# Redesigning a minibinder against the ribonuclease P protein

The target is the protein component of ribonuclease P, the enzyme that trims precursor tRNAs, from a bacterium of the Terrabacteria group.

Target sequence: MLVLYIAPNELEGTRVGITVSRRVGNAVVRNRVRRRLREALRARFSHLSPGSDVLVVARPASAQATWAELNAALDTLLQRAGATQGV

Starting binder, 78 residues: PRIEVDYLGRTITFPFDSEKEELPPGFRVRTVFDDDEPPRRPRLVREGDEFRLIFDTKDGRMIFVFDKNGRFVRYEEQ

A model of the two together, with the target as the first chain:
């Protein structure tokens, strides 16, 4: 339901962006998905690798995701990307 | 230089258009999908001063656009 892009940057900090696919739904649906994803990423921000540009793209299936599913998907992405520093 | 896609714990390296082999030194990006369905026809295409990382998915075509220095510019979809 999500896609993660990550690349090193030349900055001292990590930047995080969220894009919600237009195919997710109308503006109301997309804003809800964006808000939920922002909260999930905020909870994990301190665990992200320093000096990285991170973009998360929400795909259509995210409109139907429970909170638990959304967080599990994000954890899977971050683990697969090696984007976390641990606890 | 390569584009890496991490899928199901494997790194997939994309073929690059060898006729346009001017990637910036150290150009590295990583895209990761959270589902079990692999992206179809992953490819990196140079268009002028931009590089386009293109995936065909069941939800449509996803395009990540990078500048000549490998910096993300915009996301597009079709």
């Amino acid at each position: 339901m999500l896609v993660l892009y990550i690349a090193p940057n030349e900055l001292e900090g990590t930047r995080v962006g969220i894009t919600v696919s237009r195919r997710v739904g109308n503006a109301v649906v997309r804003n809800r998905v964006r808000r939920r994803l922002r909260e999930a990423l905020r909870a994990r921000f301190s665990h992200l690798s320093p000096g990285s540009d991170v973009l998360v793209v929400a795909r259509p299936a995210s409109a139907q995701a429970t909170w638990a599913e959304l967080n599990a998907a994000l954890d899977t992405l971050l683990q697969r990307a090696g984007a976390t520093q641990g606890v | 230089p390569r584009i890496e896609v991490d899928y199901l714990g494997r790194t997939i390296t994309f073929p690059f258009d060898s006729e346009k082999e001017e990637l910036p030194p150290g150009f590295r990006v990583r895209t990761v999908f959270d589902d079990d369905e692999p992206p179809r026809r992953p490819r990196l295409v140079r268009e002028g001063d931009e590089f386009r990382l293109i995936f065909d998915t069941k939800d449509g075509r996803m395009i990540f656009v990078f500048d000549k220095n490998g910096r993300f510019v915009r996301y597009e979809e079709q």

The site spanned the target's N-terminal strand (L2 to P8), a neighbouring sheet surface (T19, L55, V57), a helix bearing L77, R80 and A81, and the basic residues R22, R23 and R59. The binder's third strand paired with that N-terminal strand.

All structures and outcomes here came from computation, and no affinity was measured. Each round mutated the baseline, the best design up to that point. Residues belong to the binder unless marked as the target's.

## Round 1: K20E, G26N

K20 and G26 lay in loops with no stable target contact. Mutating them was predicted to be neutral, and the baseline stood. Neither new side chain engaged the target, which probably explains the indifference, although the D35 backbone gained a hydrogen bond to target R80.

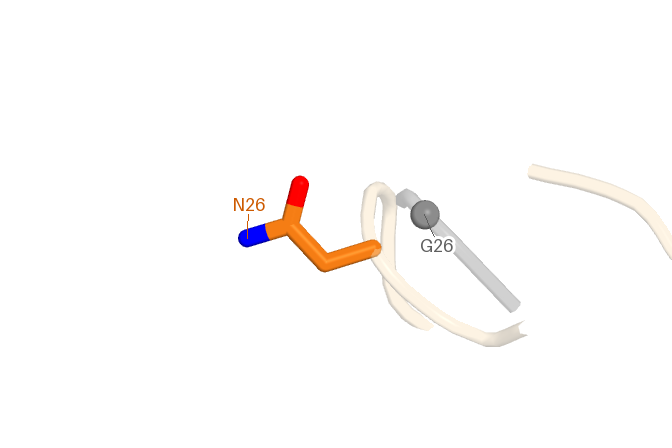
G26N, with no target residue near enough to draw; close-ups show old side chains in gray, new ones in orange and target residues in blue. Each close-up shows one of several predicted models, with close polar atoms joined by dashes; only those that persist from model to model count as bonds in the text.

## Round 2: F64L, E77W

F64 rested against target Y5 and V57, while E77 hydrogen-bonded to target S21 and formed a salt bridge with target R22. The pair was predicted to be deleterious and was dropped. The complex could not be modelled reliably, so either the smaller hydrophobe or the loss of the acid may have been responsible.

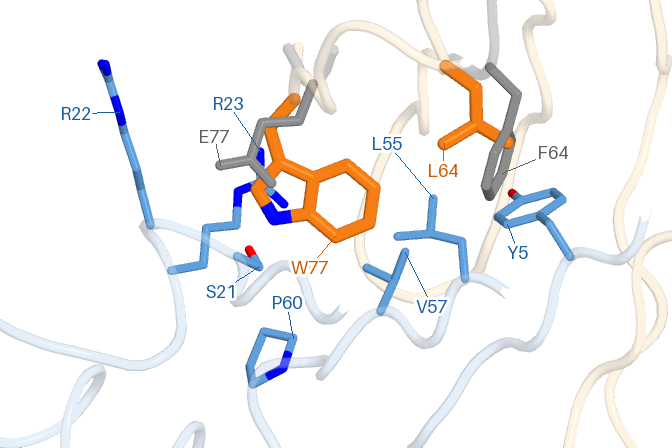
E77W and F64L, with target Y5, S21, R22, R23 and V57.

## Round 3: F27Y, V29Y, T31I

Loop residue F27 had no lasting contact. On the pairing strand, V29 touched target Y5, and T31 grazed target L4 and Y5. Predicted to be beneficial, these mutations formed the new baseline.

Y27 lay against target P8 and hydrogen-bonded to its backbone, Y29 covered target Y5 and A7, and I31 met target Y5. D36 also gained a salt bridge to target R80, while F64 left target V57. Fuller coverage of the target strand probably helped, though no single mutation can be credited.

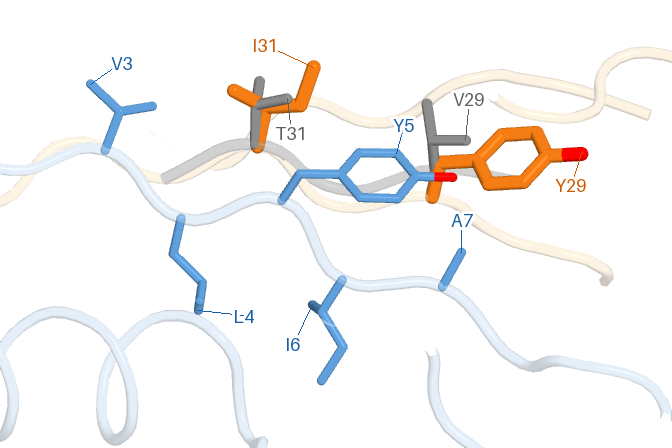
V29Y and T31I, with target V3 through A7.

## Round 4: R28Y, F33Y, Q78I

R28 skimmed target I6 to P8, F33 sat against target V3, and the Q78 backbone hydrogen-bonded to target R23. The prediction was strongly deleterious, and the baseline was kept. No dependable structure emerged. An added hydroxyl at position 33 might suit a nonpolar contact poorly, but the other mutations could also have contributed.

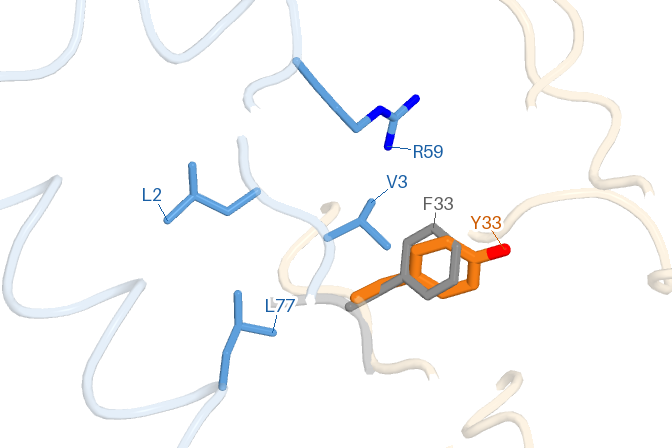
F33Y, with target L2, V3, R59 and L77.

## Round 5: R30H, I31V, D34T

R30 touched target A81 and paired with the backbone of target I6, and I31 touched target Y5. D34 hydrogen-bonded to the backbone of target M1 and L2 and nestled among those residues and target A73 and L77. This set was predicted to be deleterious and was discarded.

H30 kept the pairing but left target A81, V31 only brushed the strand, and T34 kept its hydrogen bonds to target M1 and L2 while fitting against them less closely. The D36 salt bridge also vanished. Shorter side chains may have loosened the interface.

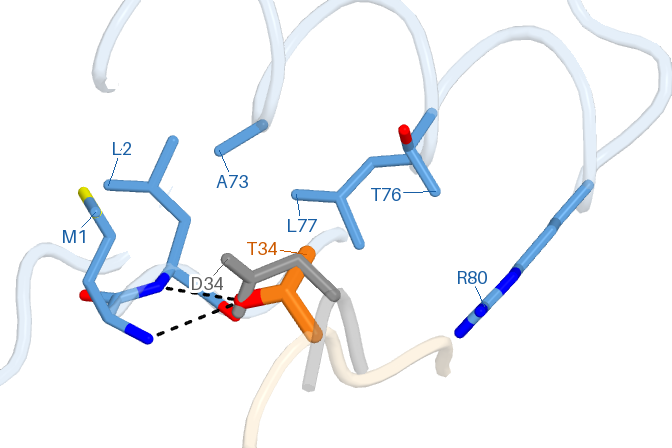
D34T, with target M1, L2, A73, L77 and R80.

## Round 6: D34Y, E77L

D34 held the target's N-terminus, and E77 hydrogen-bonded to target S21 and the backbone of target R22. Replacing both was predicted to be strongly deleterious, so neither mutation was kept. The binder's placement became uncertain. Plausibly, bulkier and less polar groups could not stand in for these hydrogen-bonding carboxylates.

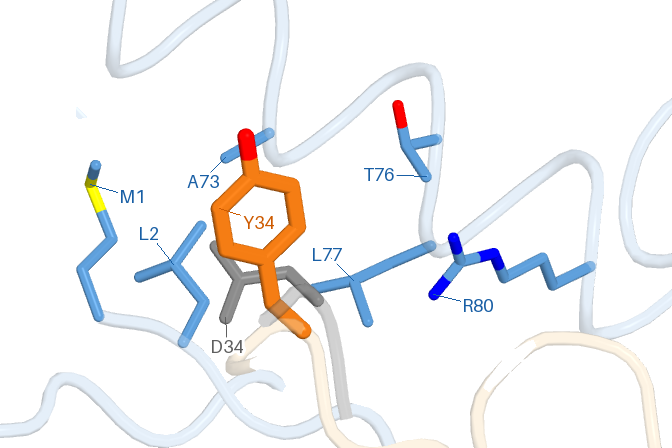
D34Y, with target M1, L2, A73, L77 and R80.

## Round 7: D6I, E21S

D6, on the first strand, lightly touched target R80, and loop residue E21 had no stable contact. The mutations were predicted to be beneficial and were carried forward.

I6 leaned on target R80, whose long aliphatic stem can accept a nonpolar partner, while S21 made no lasting contact. V32 gained target L4, although a few contacts elsewhere lapsed. The isoleucine offers the more direct explanation but was not tested alone.

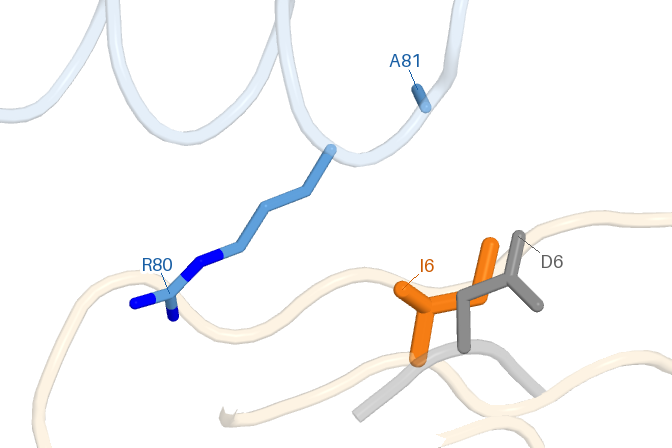
D6I, with target R80 and A81.

## Round 8: R28E, D36S, V73L

R28 grazed target I6 to P8, D36 now only grazed target R80, and V73 had no steady partner. The combination was predicted to be deleterious and was set aside. E28 remained marginal, S36 and L73 held no contact, and D34 lost target A73 and R80. Removing an acid near an arginine may have mattered, but the contacts explain little.

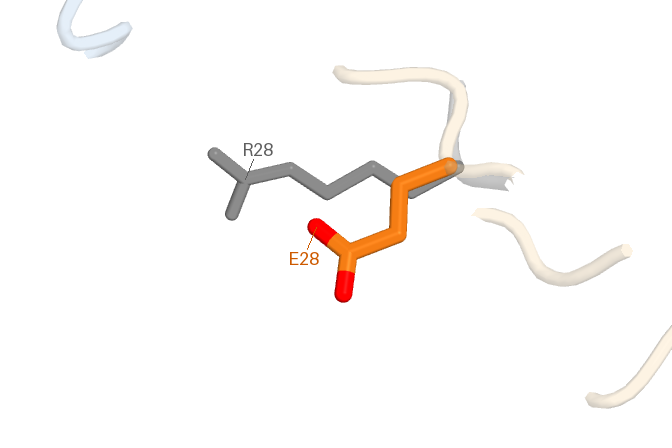
R28E, with no target residue near enough to draw.

## Round 9: Y75F, Q78M

Y75 lay on target T19 and V57, and Q78 reached target R23 through its backbone. The result was predicted to be neutral, leaving the baseline in place. F75 kept the same partners, suggesting that the ring mattered more than the hydroxyl. M78 lost the hydrogen bond, and D34 and M62 shed some contacts, at no evident net cost.

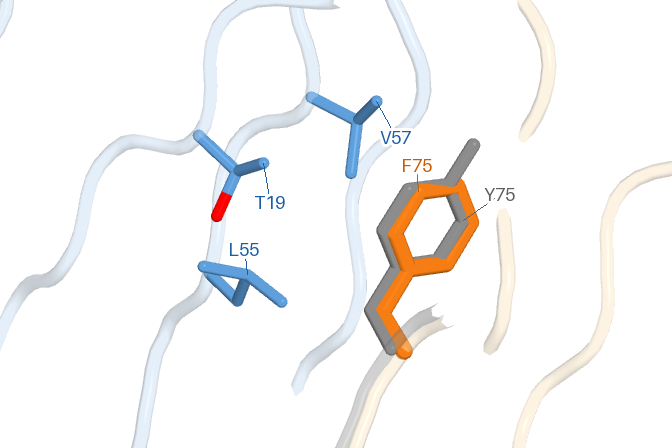
Y75F, with target T19, L55 and V57.

## Round 10: V32S, E37D, K68R

V32 paired with the backbone of target L4 and tucked its side chain among target L4, L77, R80 and A81. Loop residues E37 and K68 had no steady contacts. Together the mutations were predicted to be deleterious and were not adopted.

S32 hydrogen-bonded to the backbone of target L77 but gave up nonpolar contact with target L4 and L77. D37 merely brushed target R59, R68 found no partner, and D59 lost its salt bridge to target R59. These losses may have outweighed the new bond.

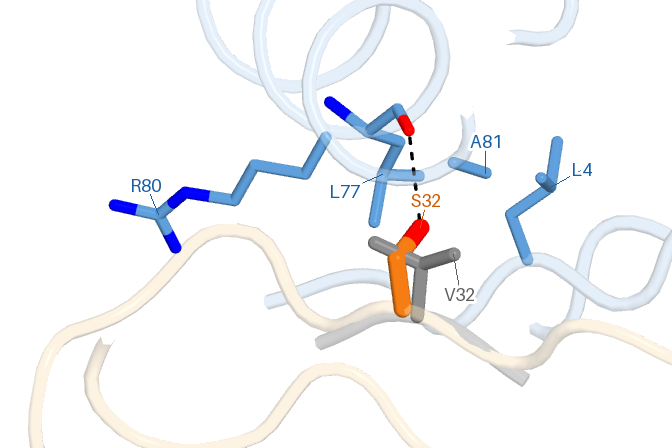
V32S, with target L4, L77, R80 and A81.

## Round 11: R30W, I31A

R30 paired with target I6 and hydrogen-bonded to the backbone of target A81, while I31 now touched target V3 to Y5 only lightly. A strongly deleterious prediction ruled the pair out. No trustworthy complex was obtained. Tryptophan may have crowded the strand edge, or alanine, which favors helices, may have weakened the strand.

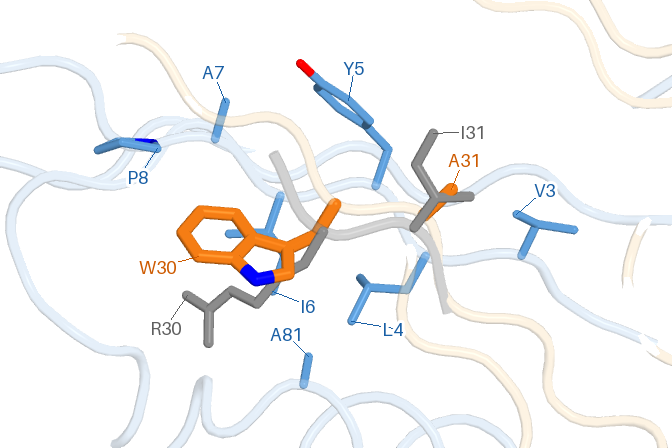
R30W and I31A, with target V3 through P8 and A81.

## Round 12: V32L, F72R

V32 sat between the target's strand and helix, and F72 contacted target Y5. These substitutions were predicted to be deleterious, and the baseline held. L32 kept the backbone pairing but lost target L77, R72 made no stable contact, and binder I6 left target R80. Despite gains elsewhere, a poorer fit at 32 or the missing ring at 72 could account for the decline.

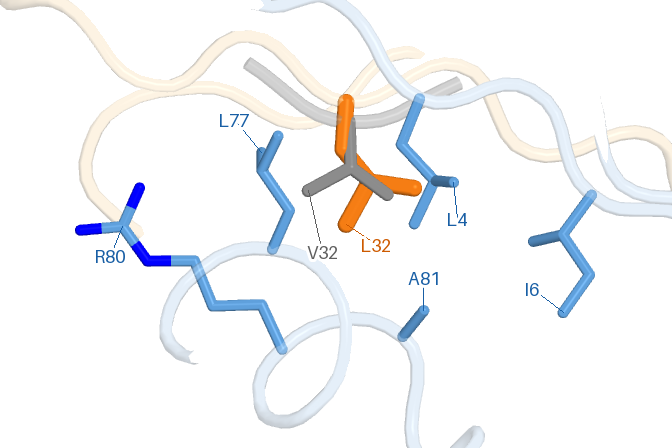
V32L, with target L4, I6, L77, R80 and A81.

## Round 13: R30Q, R61W

R30 linked target I6 and A81, whereas R61 just reached target R23. The mutations were predicted to be deleterious and were rejected. Q30 kept target I6 but lost the bond to target A81, perhaps for lack of reach, and W61 stayed peripheral. Binder I6 again left target R80, and a salt bridge from E77 to target R22 apparently did not compensate.

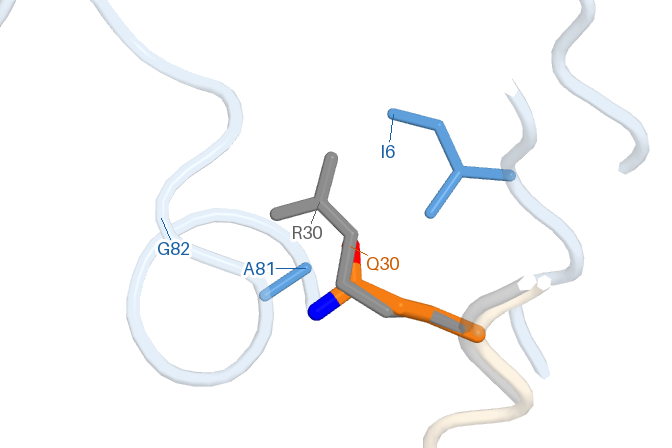
R30Q, with target I6, A81 and G82.

## Round 14: Y27E, V32A

Y27 lay against target P8 and bonded to its backbone, and V32 filled the space beside target L77. This pair was predicted to be deleterious and went no further. E27 lost the hydrogen bond, and the A32 side chain reached only target A81. Both losses could have counted, since alanine offers little bulk and no polar group.

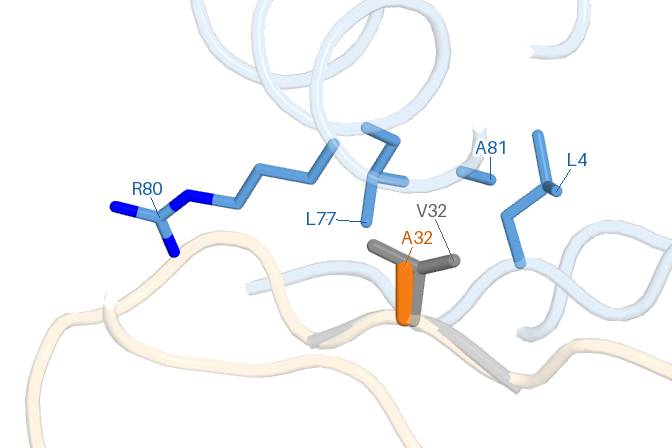
V32A, with target L4, L77, R80 and A81.

## Round 15: V32S, E37D, G70A

V32 still contacted target L4 and the helix, while E37 and G70 had no stable partners. The three mutations were predicted to be beneficial and became the baseline.

S32 both touched target L77 and bonded to its backbone. D37 formed a salt bridge and a backbone hydrogen bond with target R59, and D35 bridged to target R80, although D34 lost some contacts. Round 10 differed only in having K68R instead of G70A, so the shared mutations appeared to depend on context. Neither R68 nor A70 held a target contact, leaving the reversal unexplained.

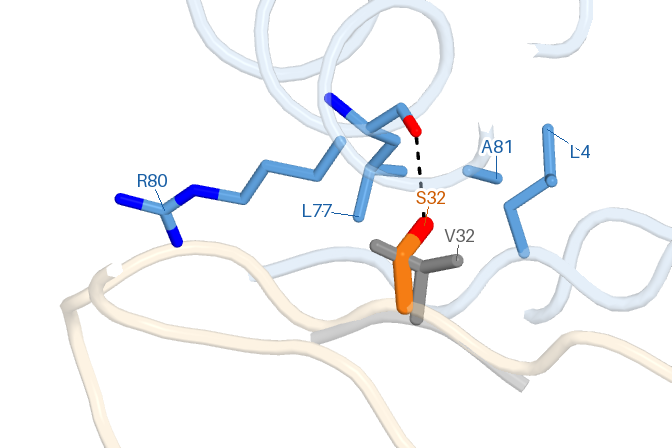
V32S, with target L4, L77, R80 and A81.

## Round 16: Y27E, S32F, E77T

Y27 hydrogen-bonded to target P8, S32 to target L77, and E77 to target S21. The triple mutation was predicted to be strongly deleterious and was abandoned. Those side-chain bonds all disappeared: E27 disengaged, F32 lay toward target L4 and I6, and T77 only skimmed target S21 and R23. The new nonpolar contacts probably could not make up the loss.

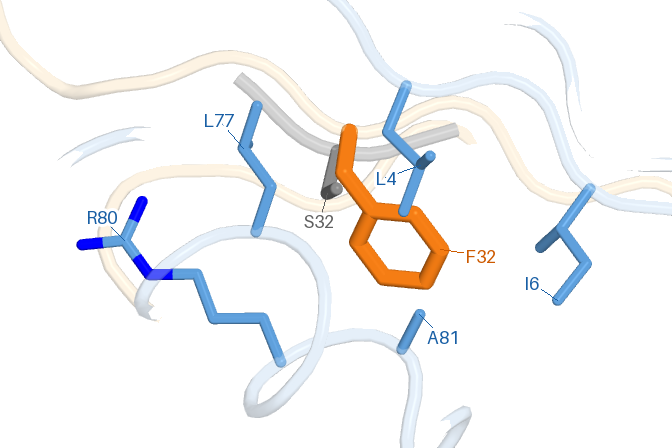
S32F, with target L4, I6, L77, R80 and A81.

## Round 17: R30Q, F33Y, Y75H

R30 bonded to target I6 and A81, F33 covered target V3, and Y75 covered target T19 and V57. The outcome was predicted to be strongly deleterious, and the baseline remained. The binding mode was unresolved. R30Q had yielded a defined complex in round 13, which casts some suspicion on the more polar rings at 33 and 75.

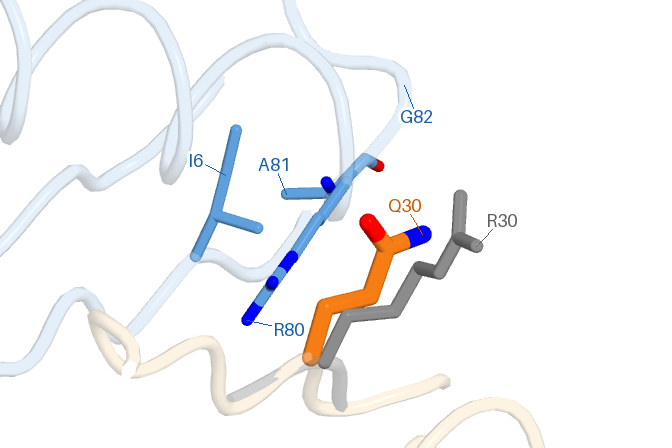
R30Q, with target I6, R80, A81 and G82.

## Round 18: R30F, F33Y, Y75L

The same positions, facing target I6 and A81, V3, and T19 and V57 respectively, were mutated again. This set was also predicted to be strongly deleterious and was dropped. No reliable arrangement was found. F33Y was common to rounds 4, 17 and 18, making it a suspect, though it was never isolated.

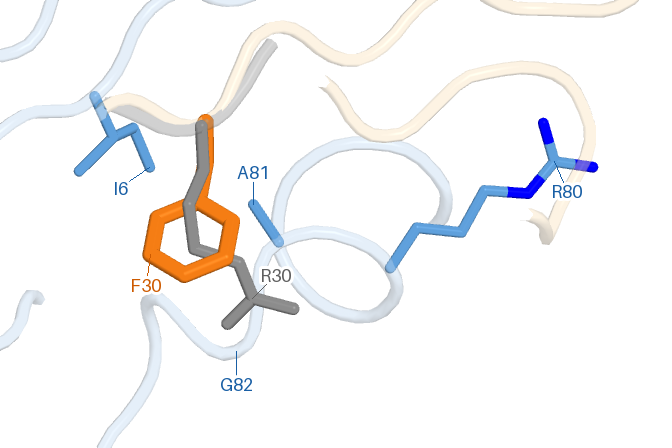
R30F, with target I6, R80, A81 and G82.

## Round 19: L8G, P42I

Loop residue L8 grazed target R80, and P42, on the fourth strand, had no steady contact. The mutations were predicted to be beneficial and were adopted. G8 remained marginal and I42 made no lasting contact, while M62 regained target V57. The contacts hardly explain the gain, which may reflect a change within the binder's fold.

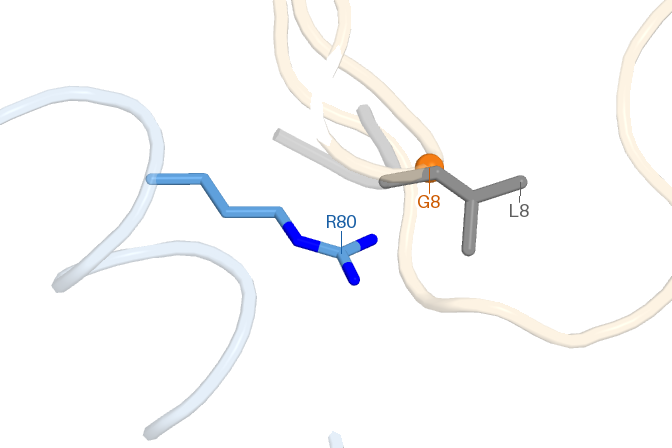
L8G, with target R80.

## The resulting design

The best design came from round 19. It carried D6I, L8G, E21S, F27Y, V29Y, T31I, V32S, E37D, P42I and G70A, and was predicted to be far better than the start, with a confidently modelled interface.

Final sequence: PRIEVIYGGRTITFPFDSEKSELPPGYRYRISFDDDDPPRRIRLVREGDEFRLIFDTKDGRMIFVFDKNARFVRYEEQ

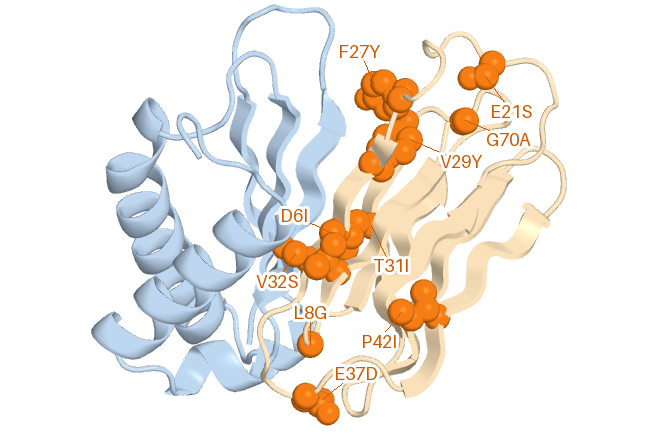
The final complex, with the target in pale blue, the binder in pale orange and mutated side chains as orange spheres.

## What the target wants

The predictions favored a binder strand paired with target L4 and I6, with substantial aromatic or aliphatic side chains alongside: Y27 at target P8, Y29, I31, F64 and F72 around target Y5, and F33 on target V3. M62 and an aromatic ring at 75, tyrosine or phenylalanine, covered target V57.

Toward the helix, they favored I6 against target R80, arginine at 30 to reach target A81, and valine or, in a suitable context, serine at 32 beside target L77. Acids suited the polar rim: D34 at the target's N-terminus, D35 at target R80, D37 and D59 at target R59, and E77 at target S21.

The predictions argued against replacing R30, D34 or E77, removing the rings at 27 or 72, placing tyrosine at 33 or histidine or leucine at 75, and using alanine, leucine or phenylalanine at 32. Because mutations always came in groups, these preferences remain inferences.